User: What surface does this nanobody cover on its target, a TIGR03067 domain-containing protein from Paludibacter?

Target: MKTLASVAFMLLFALQAYAGKVDGTWKATFGAPDGGQGMEMTFKFATDGDKVTGSIATPQGDMPISNGKITETGFTFEIDFNGTTMKNTGTFKDDDTITLKAEGMPAPDGQDNPGLVLKRQK

Starting binder: QVQLQESGGGLVQPGGSLRLSCIASGRTDIIFAMGWFRQVPGKERTFVSGIGWIGGSTYYVNSVKGRFTISRDRAKNTVYLQMNSLKPEDTAVYYCAAFVNIYPFRYWGQGTQVTVSS

Predicted complex (target, then binder):
Amino acid sequence: MKTLASVAFMLLFALQAYAGKVDGTWKATFGAPDGGQGMEMTFKFATDGDKVTGSIATPQGDMPISNGKITETGFTFEIDFNGTTMKNTGTFKDDDTITLKAEGMPAPDGQDNPGLVLKRQK
Amino acid sequence: QVQLQESGGGLVQPGGSLRLSCIASGRTDIIFAMGWFRQVPGKERTFVSGIGWIGGSTYYVNSVKGRFTISRDRAKNTVYLQMNSLKPEDTAVYYCAAFVNIYPFRYWGQGTQVTVSS
Repeated sequence: MKTLASVAFMLLFALQAYAGKVDGTWKATFGAPDGGQGMEMTFKFATDGDKVTGSIATPQGDMPISNGKITETGFTFEIDFNGTTMKNTGTFKDDDTITLKAEGMPAPDGQDNPGLVLKRQK
Repeated sequence: QVQLQESGGGLVQPGGSLRLSCIASGRTDIIFAMGWFRQVPGKERTFVSGIGWIGGSTYYVNSVKGRFTISRDRAKNTVYLQMNSLKPEDTAVYYCAAFVNIYPFRYWGQGTQVTVSS
């Protein structure tokens, strides 16, 4: 009895904690220590209830996300590329920092998977 | 899942040129971009240049702009780095790297030595 109510309460708490935080534009950049142009990805996320929608601007082009949703620990979403569906999990380090990890993309042997760090763009 | 192999390094005089190549194999269907990094002993690898795989957008650090040109041949799964007007400061091991899915540079080659010396 209390286990089902406790799970529902924790899911509602997670939704309230994460839904508004995920909204916005987020950027990951790499390789510009001297002020040159680096490679970047821009993630745009929006929430509608427990659903997450948006798109990713990559060096490959703009890609919509699918099946996005809020979870107890953050959010998940999928991208489709060349006939492959890739599932991704996002967690918050703070209000302005997300770590993404892709499923089905194992880390190199013996290494941790640190994920992709996104920073909120003003 | 992606294997990368560089070639084309060597010894060259200042002002000279080299062309690096990197062939990708394995799950090349998931490559979003390719890039080149370089490493001087005792320092971290640093980004040099990158190219988007489908759209072909190019990226360079300021220290190599106008001297280095990145290109790719998708039919051969190969990325190239044409290095002109080489300076002693360009001496390093050059690594090819693949930007796969959401991971900016997950897979790496073994490196090729470039030495610029009189």

Model: It covers largely hydrophobic strands, including target F30, M39, M41, I79, F81 and M86, and loops bearing Q37, P59, Q60 and M105. Numbering is sequential along each chain, with no antibody scheme. All structures and binding effects here are computed, not measured. Each variant is compared with the reference, the best design so far.

User: Is this binder improved by Y59V?

Model: It appears not; predicted binding hardly changes. In CDR2, tyrosine lies against target Q37, G38 and M39, whereas valine touches target P59, perhaps an even trade.

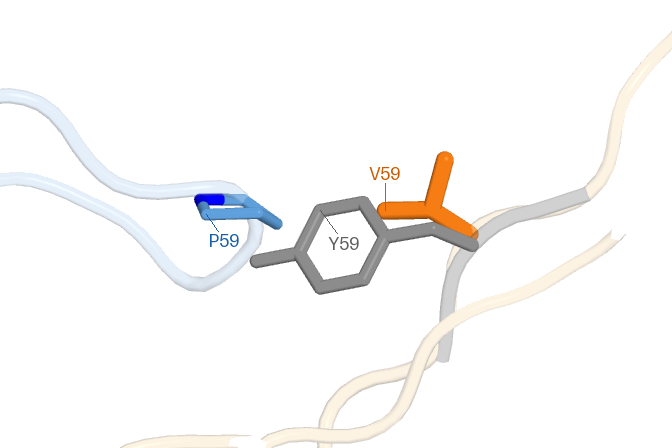
Y59V near target P59, with the old binder superimposed on the new pose (old side chain gray, new orange, target residues blue). The close-ups each come from a single predicted structure, whose polar contacts are dashed; the description keeps to bonds found in a majority of the models.

User: Summarise the binding consequence of F32I.

Model: Essentially unaltered predicted binding. The CDR1 ring contacts target T58, Q60, M63 and F81. Isoleucine keeps Q60 and F81 and adds a backbone hydrogen bond to Q60, which may offset the lost packing.

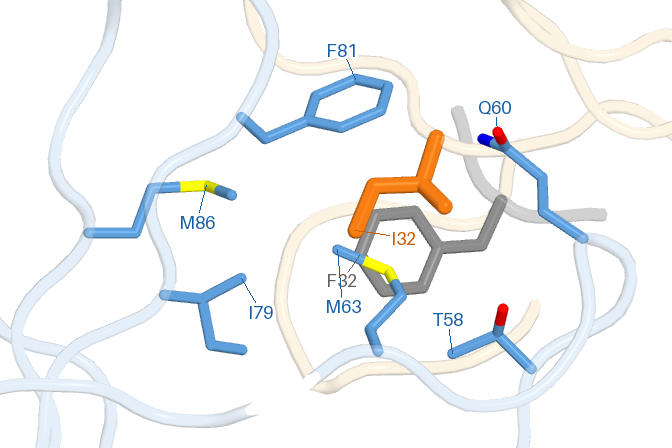
F32I among target T58, Q60, M63 and F81.

User: What's the binding verdict on N101F?

Model: Indifferent: no real change is predicted. This CDR3 replacement keeps target M86 and reaches F81 and T84, but neighbouring binder residues rearrange their contacts, possibly cancelling any gain.

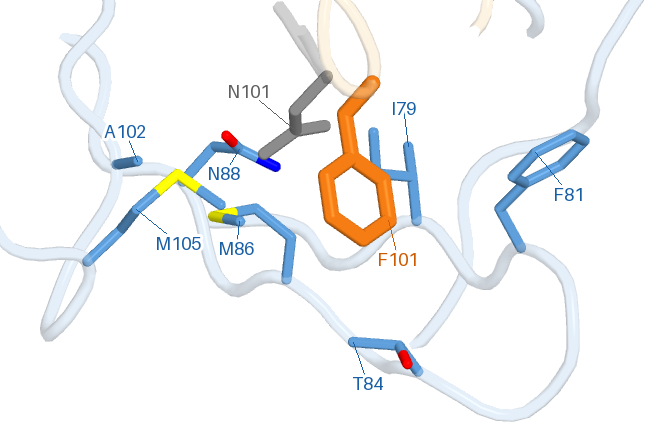
N101F beside target F81, T84 and M86.

User: Is the binder improved by S57I with V100S?

Model: It appears so; modelled binding strengthens, and this variant becomes the reference. In CDR2, S57 has no stable contact, while isoleucine rests on target P59 and forms a backbone-to-backbone hydrogen bond with it. In CDR3, position 100 gives up target M105 and only grazes F81. Hydrophobic packing against proline plausibly helps, but the pose shifts and neither replacement is tested alone.

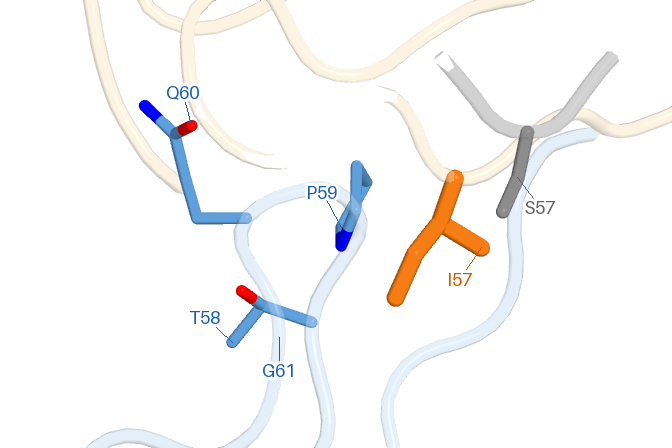
S57I beside target T58, P59, Q60 and G61.

User: Summarise what D29F does to binding.

Model: Greatly reduced binding is predicted. D29 in CDR1 makes a backbone hydrogen bond to target N82. The variant cannot be placed reliably on the target, so its contacts offer no explanation.

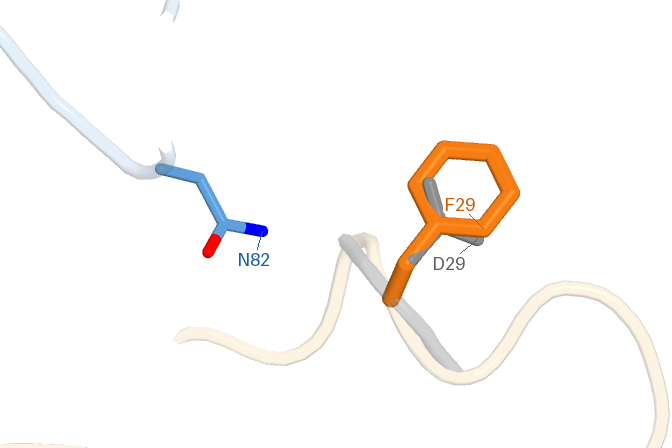
D29F near target N82, with the variant superimposed on the reference pose.

User: What's the verdict on F99S?

Model: Indifferent: computed binding stays about level, so the reference keeps F99. The CDR3 ring covers target F30, G31 and M39. Serine retains only F30, though binder F105 picks up M39 and may compensate.

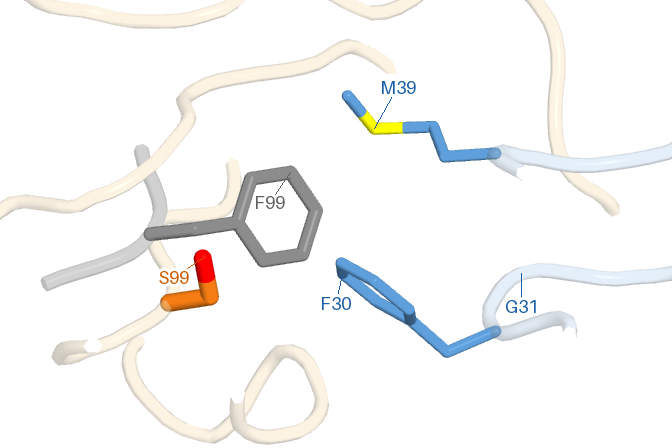
F99S near target F30, G31 and M39.

User: Does P104G improve the binder?

Model: It appears so; predicted binding strengthens, and G104 joins the reference. This CDR3 proline only brushes target Q111, P114 and G115, and glycine is similarly peripheral at F30 and Q111. Direct contacts don't explain the gain; glycine's flexibility may let the loop settle more comfortably.

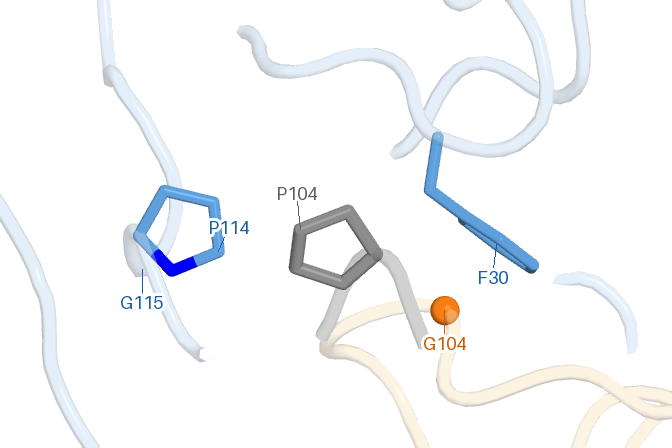
P104G near target F30, P114 and G115.

User: Summarise the consequence of F32L.

Model: Sharply reduced binding, as modelled. F32 now nestles among target F30, T58, P59, Q60, M63 and F81. Leucine keeps only Q60 and F81, and backbone hydrogen bonds from binder positions 32, 54, 55 and 57 to the target's P59–Q60 loop disappear. Since the starting design tolerates isoleucine, the ring may matter more in the current pose.

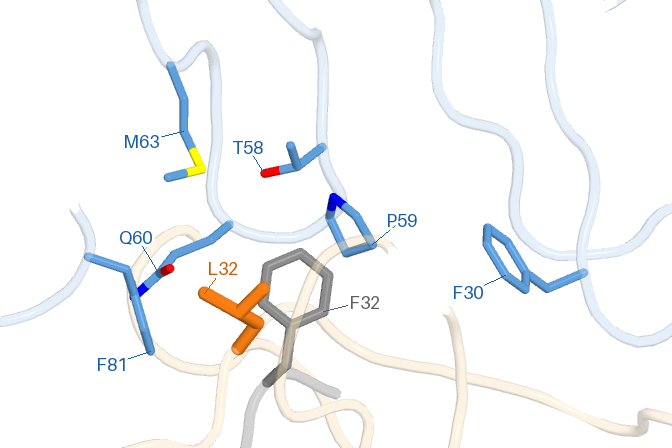
F32L among target F30, T58, P59, Q60, M63 and F81.

User: What's the verdict on F99R with R106Y?

Model: Unfavorable: much weaker predicted binding. Arginine at 99 keeps target F30 but loses G31 and M39. Also in CDR3, position 106 trades a backbone hydrogen bond to target Q111 for contact with P108. A charge beside hydrophobic residues could be costly, but either replacement may be responsible.

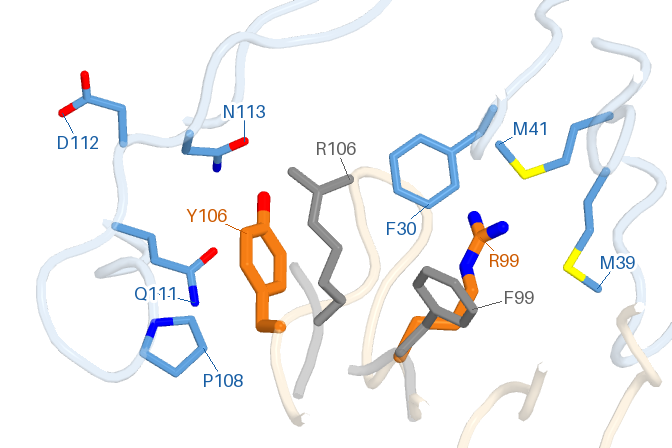
F99R and R106Y with target F30, M39, P108 and Q111.

User: Is the binder improved by F32V with G104A?

Model: It appears not; computed binding worsens greatly. In the reference, F32 is well embedded around target P59 and F81, while G104 skims F30 and Q111. The variant has no dependable pose, and losing the ring cannot be separated from losing glycine's flexibility.

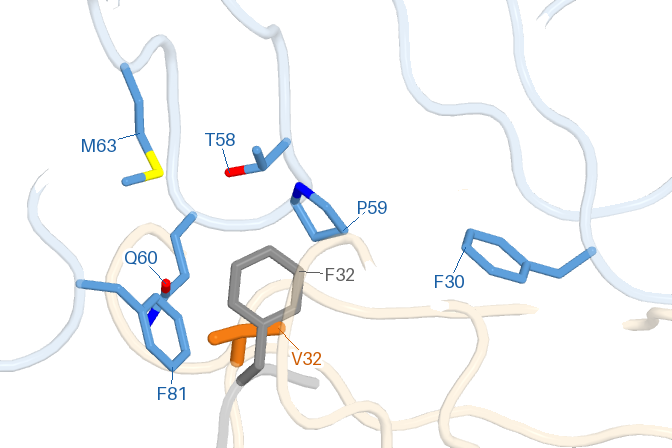
F32V with target T58, P59, Q60, M63 and F81.

User: Summarise the effect of F99V.

Model: Reduced binding is expected. Valine holds target F30 but loses G31 and M39. Binder F105 meanwhile leaves target A107 and P108 for F30 and M39, an exchange that apparently falls short here.

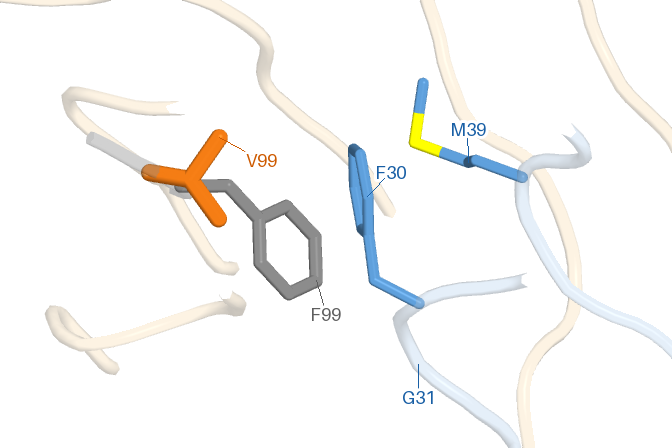
F99V near target F30, G31 and M39.

User: What's the binding verdict on I102Y?

Model: Unfavorable: far weaker modelled binding. This CDR3 isoleucine sits against target M41 and I79. Tyrosine keeps M41, reaches M86 and L116 and hydrogen-bonds to N88, but leaves I79. Binder D29 also loses its bond to target N82, and binder F32 loses target M63, suggesting that the larger ring unseats CDR1.

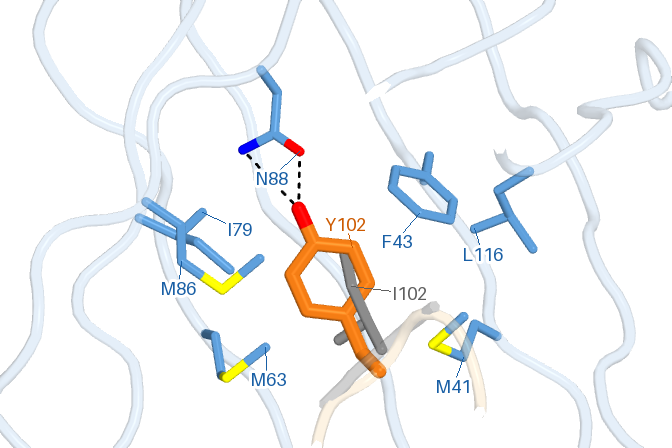
I102Y among target M41, I79, M86, N88 and L116.

User: Does F105L improve the binder?

Model: It appears not; predicted binding worsens. The CDR3 phenylalanine meets target A107, P108 and N113, and leucine swaps A107 for target M105. A flat ring may cover this loop better, though the contacts don't settle that.

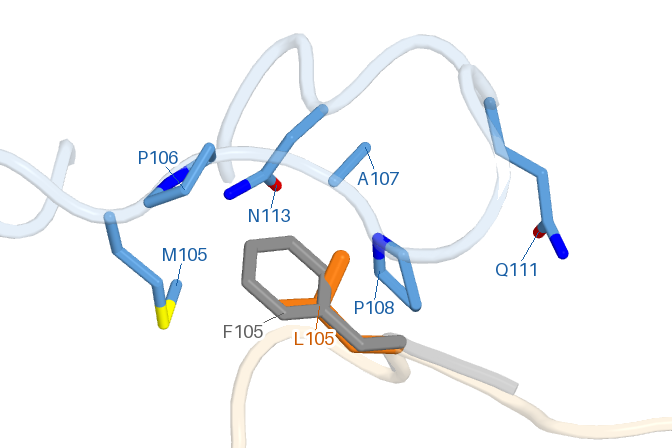
F105L beside target M105, A107, P108 and N113.

User: Summarise the binding consequence of F99Y.

Model: Strongly reduced binding is predicted. Tyrosine retains target F30, G31 and M39, yet binder F32 loses target M63 and binder N62 loses its backbone hydrogen bond to target Q37. Accommodating the added hydroxyl may disturb the wider fit.

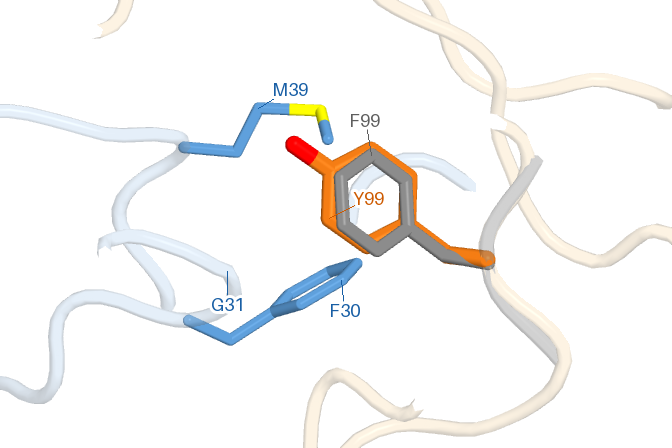
F99Y near target F30, G31 and M39.

User: What's the verdict on I102V?

Model: Unfavorable: weaker computed binding. Valine still touches target M41 and I79 but, being a carbon smaller, probably fills the space less well. Together with the tyrosine result, this suggests a narrow size preference.

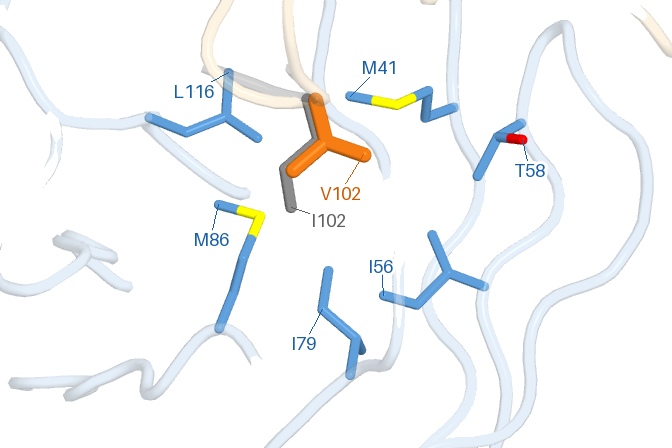
I102V among target M41, I79, M86 and L116.

User: Is the current reference improved by F99S?

Model: It appears so; predicted binding strengthens, and S99 is carried forward. Serine gives up the ring's packing against target F30, G31 and M39, scarcely reaching F30. Binder I54, N62 and I102 gain contacts with target F81, Q37 and F43, respectively. The same replacement is neutral with P104, so G104 may permit a useful rearrangement. Shrinking alone is no explanation, given valine's result.

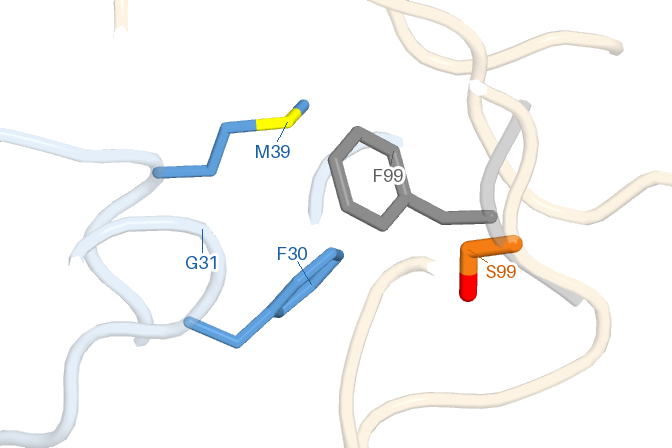
F99S beside target F30, G31 and M39.

User: Summarise the effect of I30D with Y103R.

Model: Greatly reduced binding, as modelled. Binder position 30 in CDR1 stays at the fringe, near target F81. In CDR3, Y103 lies against target M86, L100, K101, A102, M105, G115 and L116, hydrogen-bonding to N88 and the A102 backbone. Arginine retains only M105, adding N113 and a bond to the Q111 backbone. Losing tyrosine's network is the likelier cause, although neither replacement is isolated.

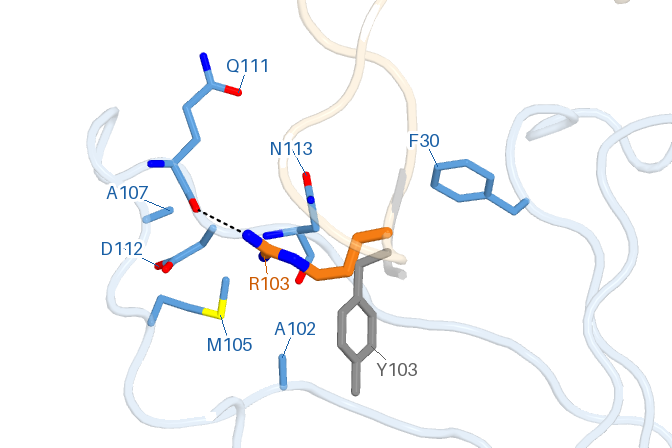
Y103R near target A102, M105, Q111 and N113.

User: Which design is best overall?

Model: The one carrying S57I, F99S, V100S and P104G. It is predicted to bind far better than the start, with a confidently modelled interface.

Final binder: QVQLQESGGGLVQPGGSLRLSCIASGRTDIIFAMGWFRQVPGKERTFVSGIGWIGGITYYVNSVKGRFTISRDRAKNTVYLQMNSLKPEDTAVYYCAASSNIYGFRYWGQGTQVTVSS

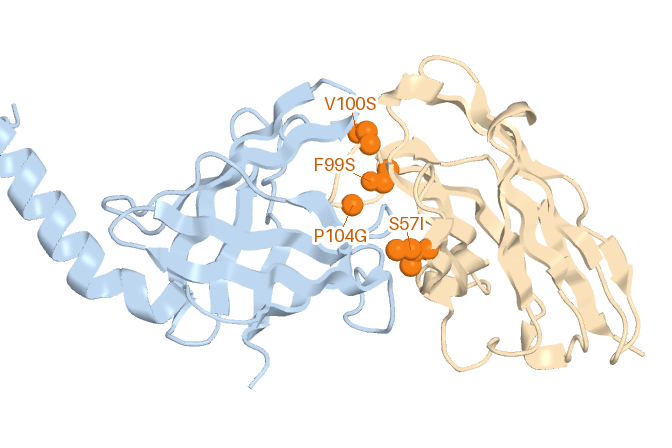
The final complex, with the target pale blue, the binder pale orange and side chains that differ from the start as orange spheres.

User: What does this target want from a binder?

Model: The predictions favor closely fitted hydrophobic side chains bordered by backbone hydrogen bonds. In the final pose, that means phenylalanine at binder 32 against target P59, M63 and F81, and isoleucine at binder 102 against target M41, F43 and I79. Binder Y103 probably contributes both packing and hydrogen bonds. Phenylalanine is preferred to leucine at binder 105, and ends up covering target F30, G31 and M39.

Around these, binder I54, G55 and I57 hold the target's P59–Q60 loop through backbone bonds, and binder D29 holds target N82. In CDR3, the predictions favor glycine at 104 and, alongside it, serine at 99. They disfavor phenylalanine at 29, leucine at 32, and valine or tyrosine at 99 or 102. Arginine at 99 or 103 is also suspect, though that evidence comes only from paired replacements.